The target, embryo-specific protein 3 from seed plants: MKRLRILTVVAIAFTSLPVQGSSTICSYSVEIETTCAQSAATSDHVSVRFGDSEGNLIIVKHLNNPKPLYAAKGGVRRGGYGGFGRCAIDMFEASGQCMSQRVCYLYLKKVGSDDWRPGWVRVLHRQDGGRVVVPVSYMFYFRTFVPENVWYGFDYCHSKGGGFVPHVVSFNE

The starting design, a 69-residue minibinder: SEEELLARFEAIDAQMDRITEALFRYGLPVGPPGFEPGPGSDADLQRALSAEYQRLDRESFRVREARAR

Computed backbone of the complex, before any changes:
């Protein structure tokens, strides 16, 4: 008499397209030169905002943990090194949305009346726990005293606009 | 010496400032390294000034490297 072996292997292959790893946090370095001009150094708080043409954006509301890449001995020293000394090159860590394209805009905001004259700024991607560092932005050449309490910088993402020269911009919260 | 290095930084910085002001006065960017402006009446001027700016920037970097830090 027939023995029914019920071997029902219902292999429902879920061929759904899972989005994996797309919301990861990426790590960046922001390198900022302060020029050698007289009164170029600042002790004011500085913020940076940068992103790509795809809407990815990182904001660092207070650049407050510098790693000096270069510091002249005559640089600003007020109760320890806070960055932005005369002739300095400072490196800051920044984390946030992963850039999917080249970083093409960058703005600085300095809060307060202590004048500051940044030189160049660039962004690098930190990979493998920071062991590999790869440039991912244009060089943003400021080389002027920045206006206080406003976002001031460049937008190269739209090559036809006034973004090729430094400008003030307001961002909606 | 430290004084000689600082004097060189200040001289290079002053020249880079003059170039930056000239470009901005024309409504032109300095541009990133390797920036190539499109064709136009000011393209050759922008190219020449941006190239000199980037040469001075490299010279400034070489002076900073000489401190071995």
């Amino acid at each position: 008499m027939k023995r029914l072996r019920i071997l029902t292997v219902v292999a429902i292959a879920f061929t759904s397209l899972p989005v994996q790893g797309s919301s990861t946090i990426c790590s960046y370095s922001v390198e900022i030169e302060t020029t050698c001009a007289q009164s170029a150094a600042t002790s004011d708080h500085v913020s940076v905002r940068f992103g790509d043409s795809e809407g990815n954006l990182i904001i660092v509301k207070h650049l407050n943990n510098p790693k000096p890449l270069y510091a002249a001995k005559g640089g600003v020293r007020r109760g320890g090194y806070g960055g932005f000394g005369r002739c300095a090159i400072d490196m800051f860590e920044a984390s946030g949305q992963c850039m999917s394209q080249r970083v093409c805009y960058l703005y600085l905001k300095k809060v307060g009346s202590d004048d500051w004259r940044p030189g160049w700024v660039r962004v690098l991607h930190r990979q493998d726990g920071g062991r590999v560092v790869v440039p991912v932005s244009y060089m943003f050449y400021f080389r002027t005293f920045v206006p206080e309490n406003v976002w001031y910088g460049f937008d190269y993402c739209h090559s036809k606009g006034g973004g090729f020269v430094p400008h003030v911009v307001s961002f909606n919260e | 010496s430290e004084e000689e290095l600082l004097a060189r930084f200040e001289a290079i910085d002053a020249q880079m400032d003059r170039i930056t002001e000239a470009l901005f006065r024309y409504g032109l960017p300095v541009g990133p390294p390797g920036f190539e402006p499109g064709p136009g009446s000011d393209a050759d001027l922008q190219r020449a000034l941006s190239a000199e700016y980037q040469r001075l920037d490299r010279e400034s970097f070489r002076v900073r490297e000489a401190r071995a830090r």

The site was built from strands and loops. The binder's first helix faced the target's Cys36, Arg86, Arg117 and Arg143. Its connecting loop lay over a greasier patch around the target's Tyr141, Phe164 and Val165, and its second helix reached the target's Glu33, Tyr70 and Ile89. All structures and binding outcomes here were predicted by computer, and none was measured at the bench.

Trial 1 swapped M16Q in the first helix, conferring improved predicted binding over the start. Both side chains rested against the target's Arg143, and polar glutamine may have been the better neighbour for that charge. Elsewhere, the binder's Glu10 settled against the target's Cys36 and Cys87, while its Arg64 lost a salt bridge to the target's Glu33. This design became the running best.

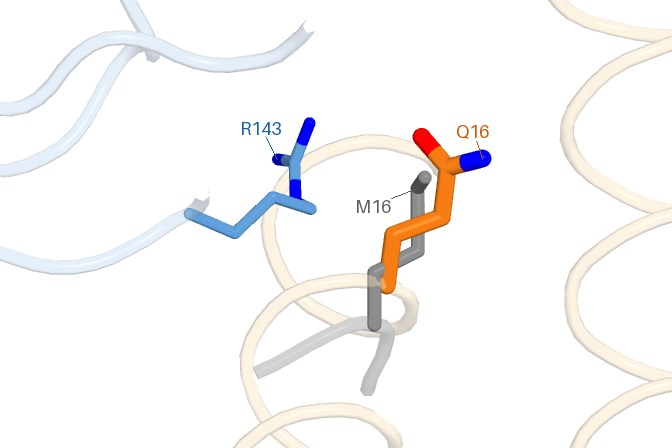
M16Q beside the target's Arg143, with the old side chain gray, the new one orange and target residues blue. The close-ups each come from a single predicted structure, whose polar contacts are dashed; the text counts only contacts that most of the models share.

Trial 2 paired the reversal Q16M with R67K, and was predicted to leave a far poorer binder than the running best. The binder's Arg67 had leaned on the target's Tyr70 and hydrogen-bonded to its Ala71 backbone. The variant could not be placed reliably, so lysine's share of the damage was unclear.

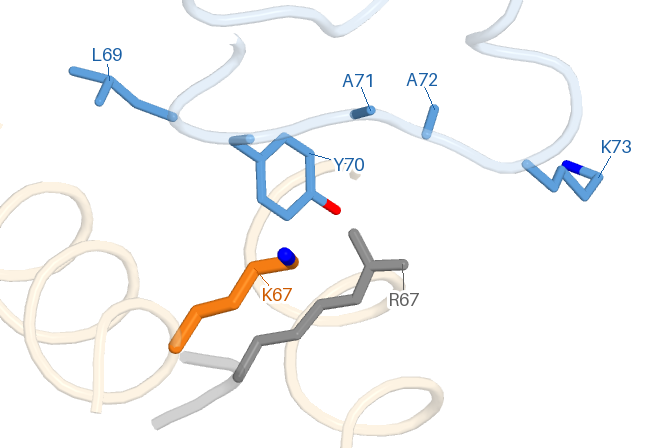
R67K near the target's Tyr70, Ala71 and Ala72.

Trial 3, D13S, appeared greatly beneficial to modelled binding. In the first helix, Asp13 had formed a salt bridge with the target's Arg143, but also sat close to its negatively charged Glu33. Serine kept a hydrogen bond to the target's Cys36 backbone and hydrogen-bonded to Arg143, probably relieving the repulsion while preserving the polar fit. The swap was kept.

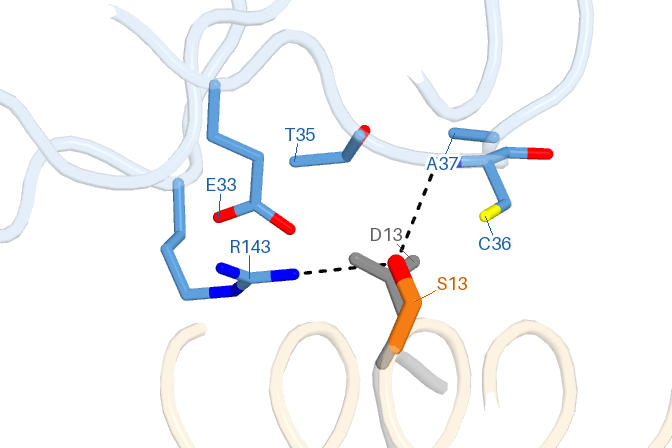
D13S among the target's Glu33, Cys36 and Arg143.

Under trial 4's E10R, S13M, T20A and P29S, predicted affinity went sharply down, and no trustworthy pose emerged. The binder's Glu10 had paired with the target's Arg86, and its small Ser13 had fitted against the target's Cys36. Reversed charge and added bulk were plausible culprits, though the four swaps could not be separated.

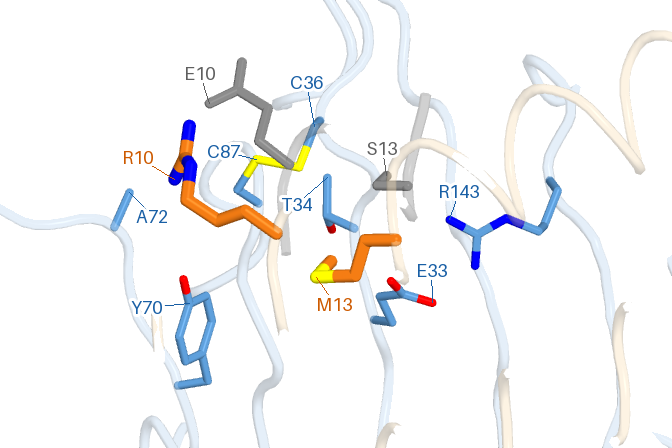
S13M and E10R with the target's Glu33, Cys36, Cys87 and Arg143.

The computed outcome for trial 5, F35E in the binder's loop, was a large loss. Glutamate still lay against the target's Phe164, as phenylalanine had, so the contacts did not explain the drop.

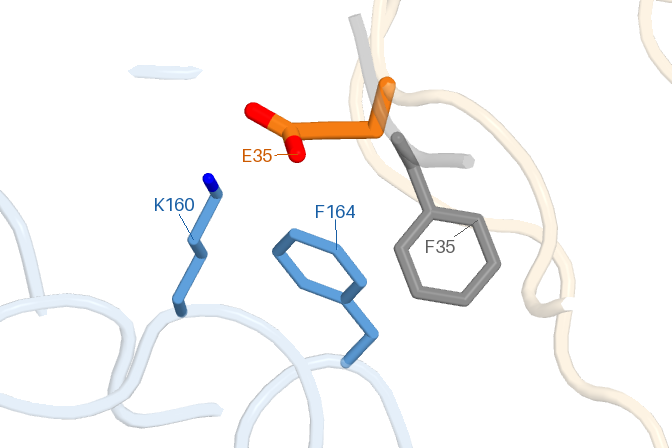
F35E near the target's Lys160 and Phe164.

Judged against the running best, trial 6's D17P conferred greatly diminished predicted binding, with no dependable pose. The binder's Asp17 had formed salt bridges with the target's Arg117 and Arg143. Proline removed that charge and probably disturbed the first helix, since it cannot donate a backbone hydrogen bond.

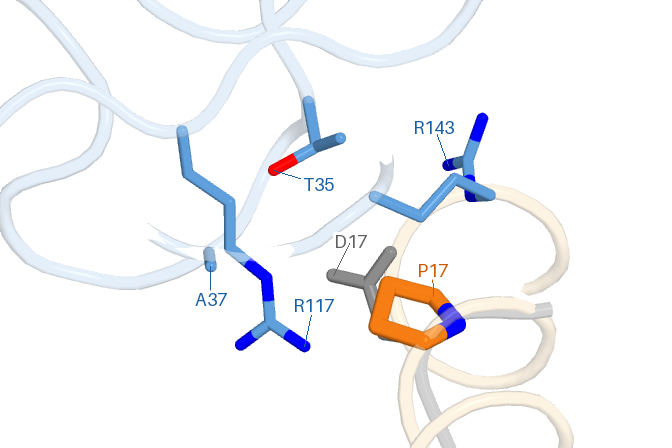
D17P laid onto the earlier design's pose, near the target's Thr35, Arg117 and Arg143.

Trial 7, E10K, was predicted to make a much poorer binder. The binder's Glu10 had touched the target's Cys36 and Cys87 while pairing with its Arg86. The variant found no convincing placement, plausibly because lysine brought a positive charge up to that arginine.

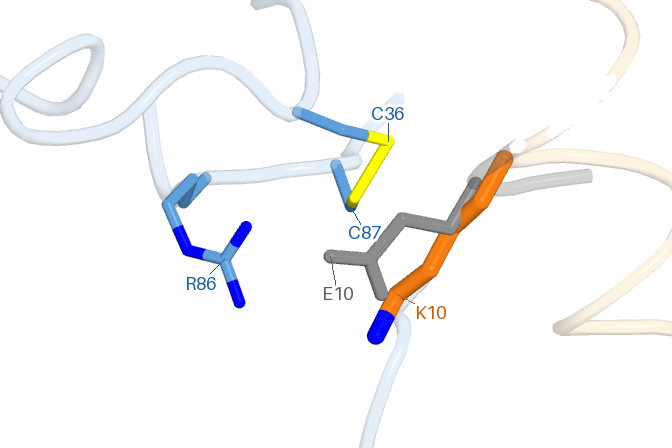
E10K beside the target's Cys36, Arg86 and Cys87.

Trial 8 combined E10S with G27M and appeared severely detrimental to modelled binding. Serine could not supply the salt bridge to the target's Arg86, and methionine replaced a loop glycine that had only grazed its Val165. With the pose uncertain, neither swap could be blamed alone.

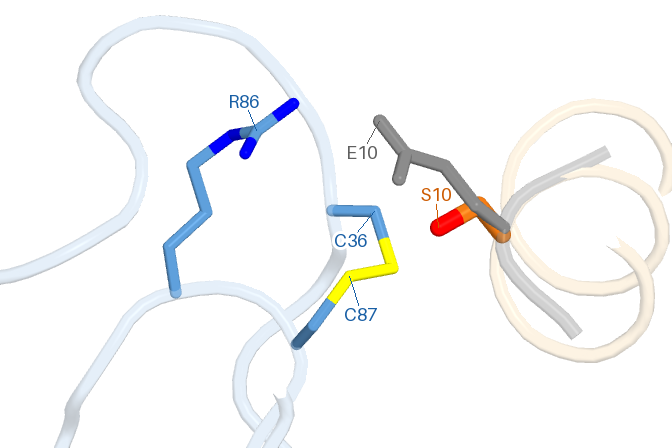
E10S with the target's Cys36, Arg86 and Cys87.

Under trial 9's G27Y, expected affinity fell steeply. Tyrosine merely brushed the target's Val165, just as glycine had, so the contacts offered no explanation. The binder's loop may have needed a backbone shape that glycine adopts more easily than other residues.

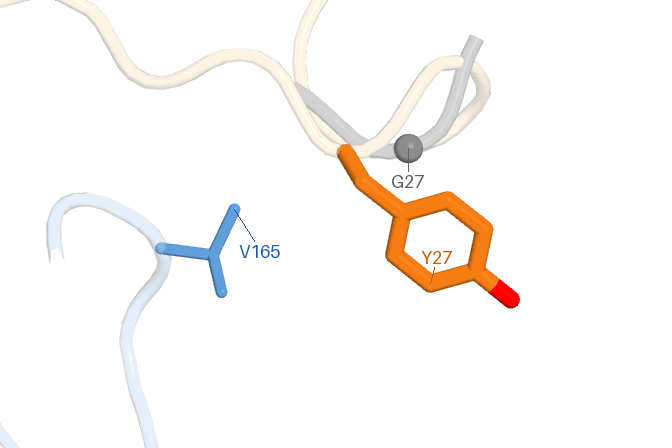
G27Y near the target's Val165.

For trial 10, which combined L6F, D17F, Y53N and R67E, the predicted outcome was a heavy loss, without a reliable pose. Among the binder residues replaced were Asp17, partner to the target's Arg117 and Arg143, and Tyr53, whose ring had rested on the target's Tyr141 and Arg143. Both helices probably suffered, but no single cause was isolated.

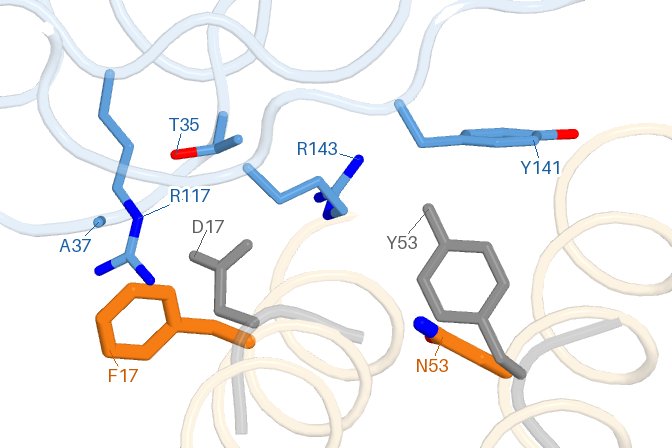
D17F and Y53N laid onto the earlier design's pose, with the target's Arg117, Tyr141 and Arg143.

Trial 11 brought E2S and F9L, which together conferred improved predicted binding. Binder position 2 had no lasting contact before or after. Its Phe9 had pressed against the target's Cys36 and Tyr70, whereas leucine only skimmed Cys36. The pose shifted, and the binder's Tyr53 and Gln54 gained hydrogen bonds to the target's Arg143 and Tyr141, while its Arg64 regained the salt bridge to the target's Glu33. Other contacts were lost, but the second helix may have become better seated. Both swaps were carried forward.

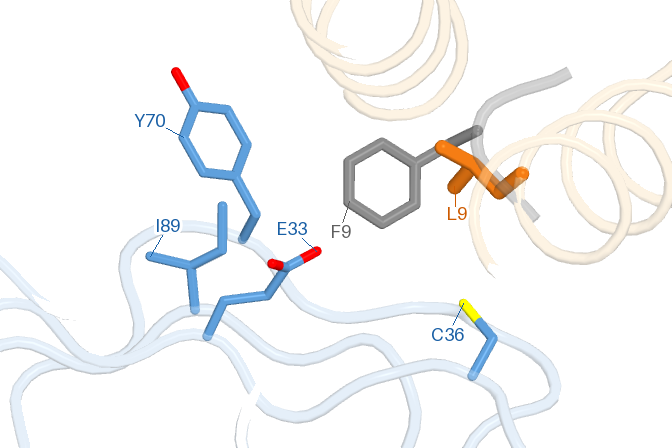
F9L among the target's Glu33, Cys36, Tyr70 and Ile89.

Trial 12 repeated F35E on the new running best, and was predicted to leave binding essentially unchanged. Position 35 lost its contact with the target's Phe164, while the binder's Leu9 reached the target's Tyr70. The swap was not kept, but the contrast with trial 5 suggested that its cost depended on the surrounding design.

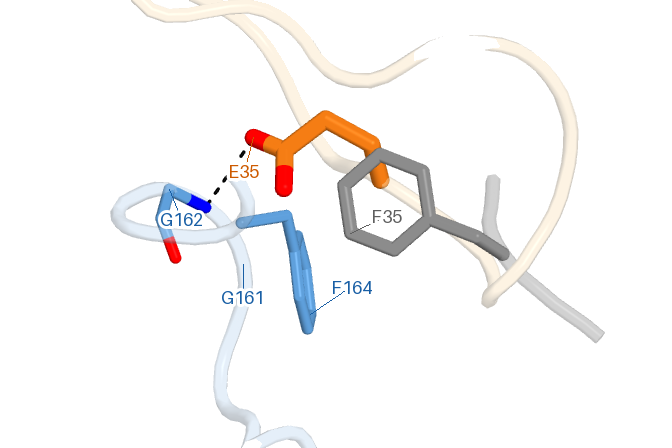
F35E with the old binder laid onto the new pose, near the target's Gly161, Gly162 and Phe164.

Trial 13, Q16V with R64K, appeared strongly detrimental to computed binding. Valine still touched the target's Arg143, and lysine kept the salt bridge to its Glu33 but no longer lay against its Ile89. The hydrogen bonds recently gained by the binder's Tyr53 and Gln54 also vanished. These losses may have added up, although neither swap was tested alone.

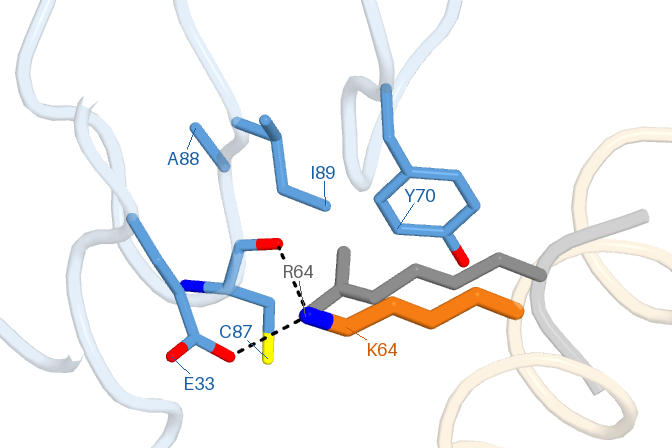
R64K among the target's Glu33, Tyr70, Cys87 and Ile89.

Under trial 14's L9V, E10Y, F24M and D57V, predicted affinity held about steady, and the running best stayed. The binder's Tyr10 rested on the target's Cys36 and Cys87 without the Arg86 salt bridge. Its Met24 gave up phenylalanine's contacts, while its Val57 settled onto the target's Trp120. New packing may have offset the losses, and the salt bridge was evidently dispensable in this combination.

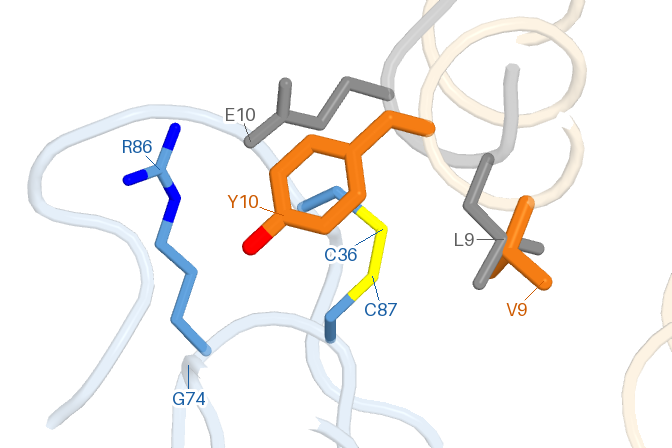
E10Y and L9V near the target's Cys36, Arg86 and Cys87.

The modelled outcome for trial 15, P29W in the loop, was a wash. Proline had touched the target's Phe164, whereas tryptophan spread across its Thr144, Phe154, Val165 and Pro166 and hydrogen-bonded to its Tyr141 backbone. As the pose shifted, however, the binder's Phe24 lost contact with Thr144 and Phe154. One ring seemed to have taken over another's surface, and the swap was set aside.

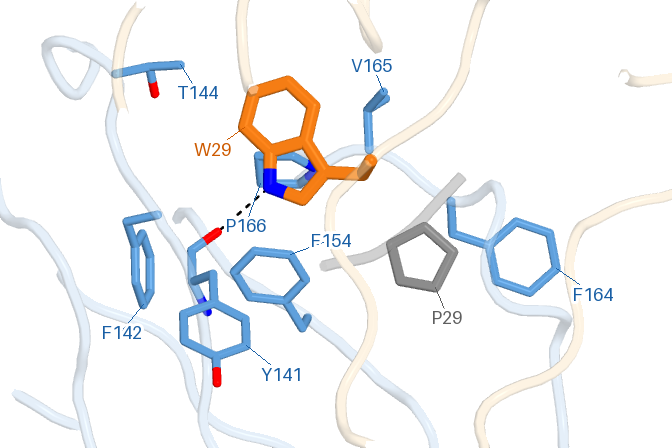
P29W with the target's Tyr141, Thr144, Phe154, Val165 and Pro166.

Judged against the running best, trial 16's L6M, P29V, G31L and D57L conferred improved predicted binding. The binder's Met6 nestled against the target's Lys73 and Cys87, and position 29 traded the target's Phe164 for its Gly163 and Val165. Both new leucines made only glancing contacts. The binder's Glu10 and Glu21 also gained salt bridges to the target's Lys73 and Arg117, respectively. Packing and charge pairing may both have helped, and the four swaps were kept as a group.

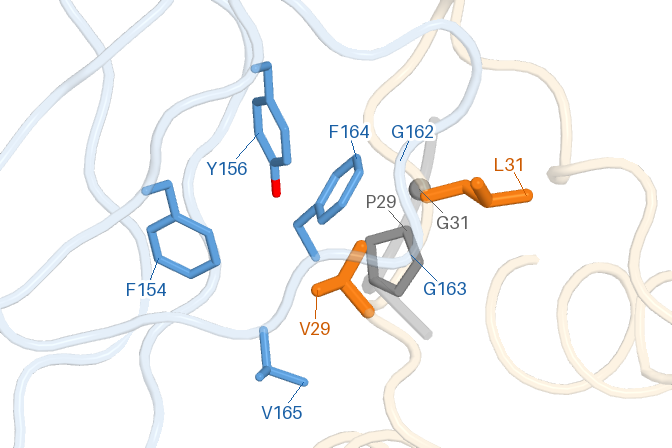
P29V and G31L near the target's Gly162, Gly163, Phe164 and Val165.

Trial 17, T20Q in the first helix, was predicted to leave the binder about as good as before. Glutamine stayed against the target's Arg143 and added a hydrogen bond to its Tyr141 backbone. The binder's Arg67 lost its bond to the target's Ala71, perhaps cancelling the benefit, and the swap was not kept.

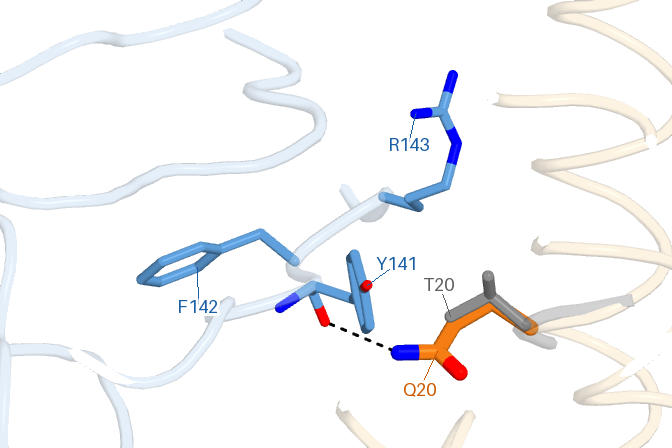
T20Q beside the target's Tyr141, Phe142 and Arg143.

Trial 18, Y26A, appeared inconsequential for predicted binding. Neither side chain at this end of the first helix held a contact with the target, which probably explained the tolerance, although some contacts slipped elsewhere. The running best stood.

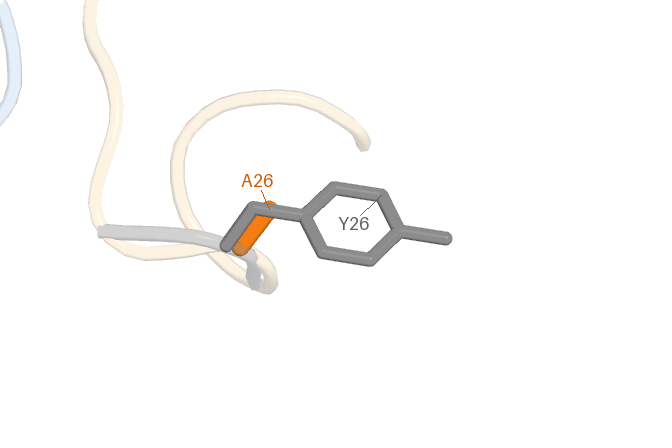
Y26A, with no target residue near enough to draw.

The overall best came from trial 16 and carried E2S, L6M, F9L, D13S, M16Q, P29V, G31L and D57L. It had a confidently modelled interface and was predicted to bind far better than the start.

Its sequence: SSEELMARLEAISAQQDRITEALFRYGLVVLPPGFEPGPGSDADLQRALSAEYQRLLRESFRVREARAR

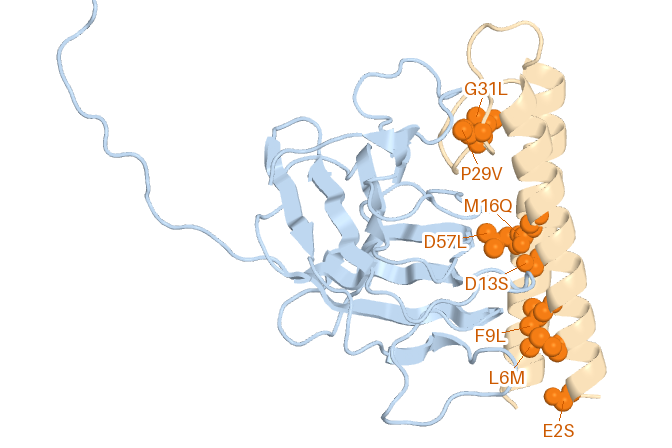
The whole final complex, with the target pale blue, the binder pale orange and side chains that differ from the start as orange spheres.

For this target, the predictions favored a first helix with carefully placed charges: Glu10 facing the target's Lys73 and Arg86, Asp17 between its Arg117 and Arg143, and Glu21 near Arg117. Binder position 13, close to the target's Glu33, did best with small, neutral serine, and position 16 with polar glutamine. The hydrophobic patch was covered by the binder's Phe24, Val29, Val30, Pro32 and Phe35, though positions 24, 29 and 35 tolerated change in some settings. On the second helix, the best design set Tyr53 against the target's Tyr141 and Arg143, Phe61 against its Tyr70, Ile89 and Trp120, and Arg64 opposite its Glu33. The predictions argued against a positive charge at binder position 10, an acid at 13, proline at 17 and a bulky replacement for Gly27.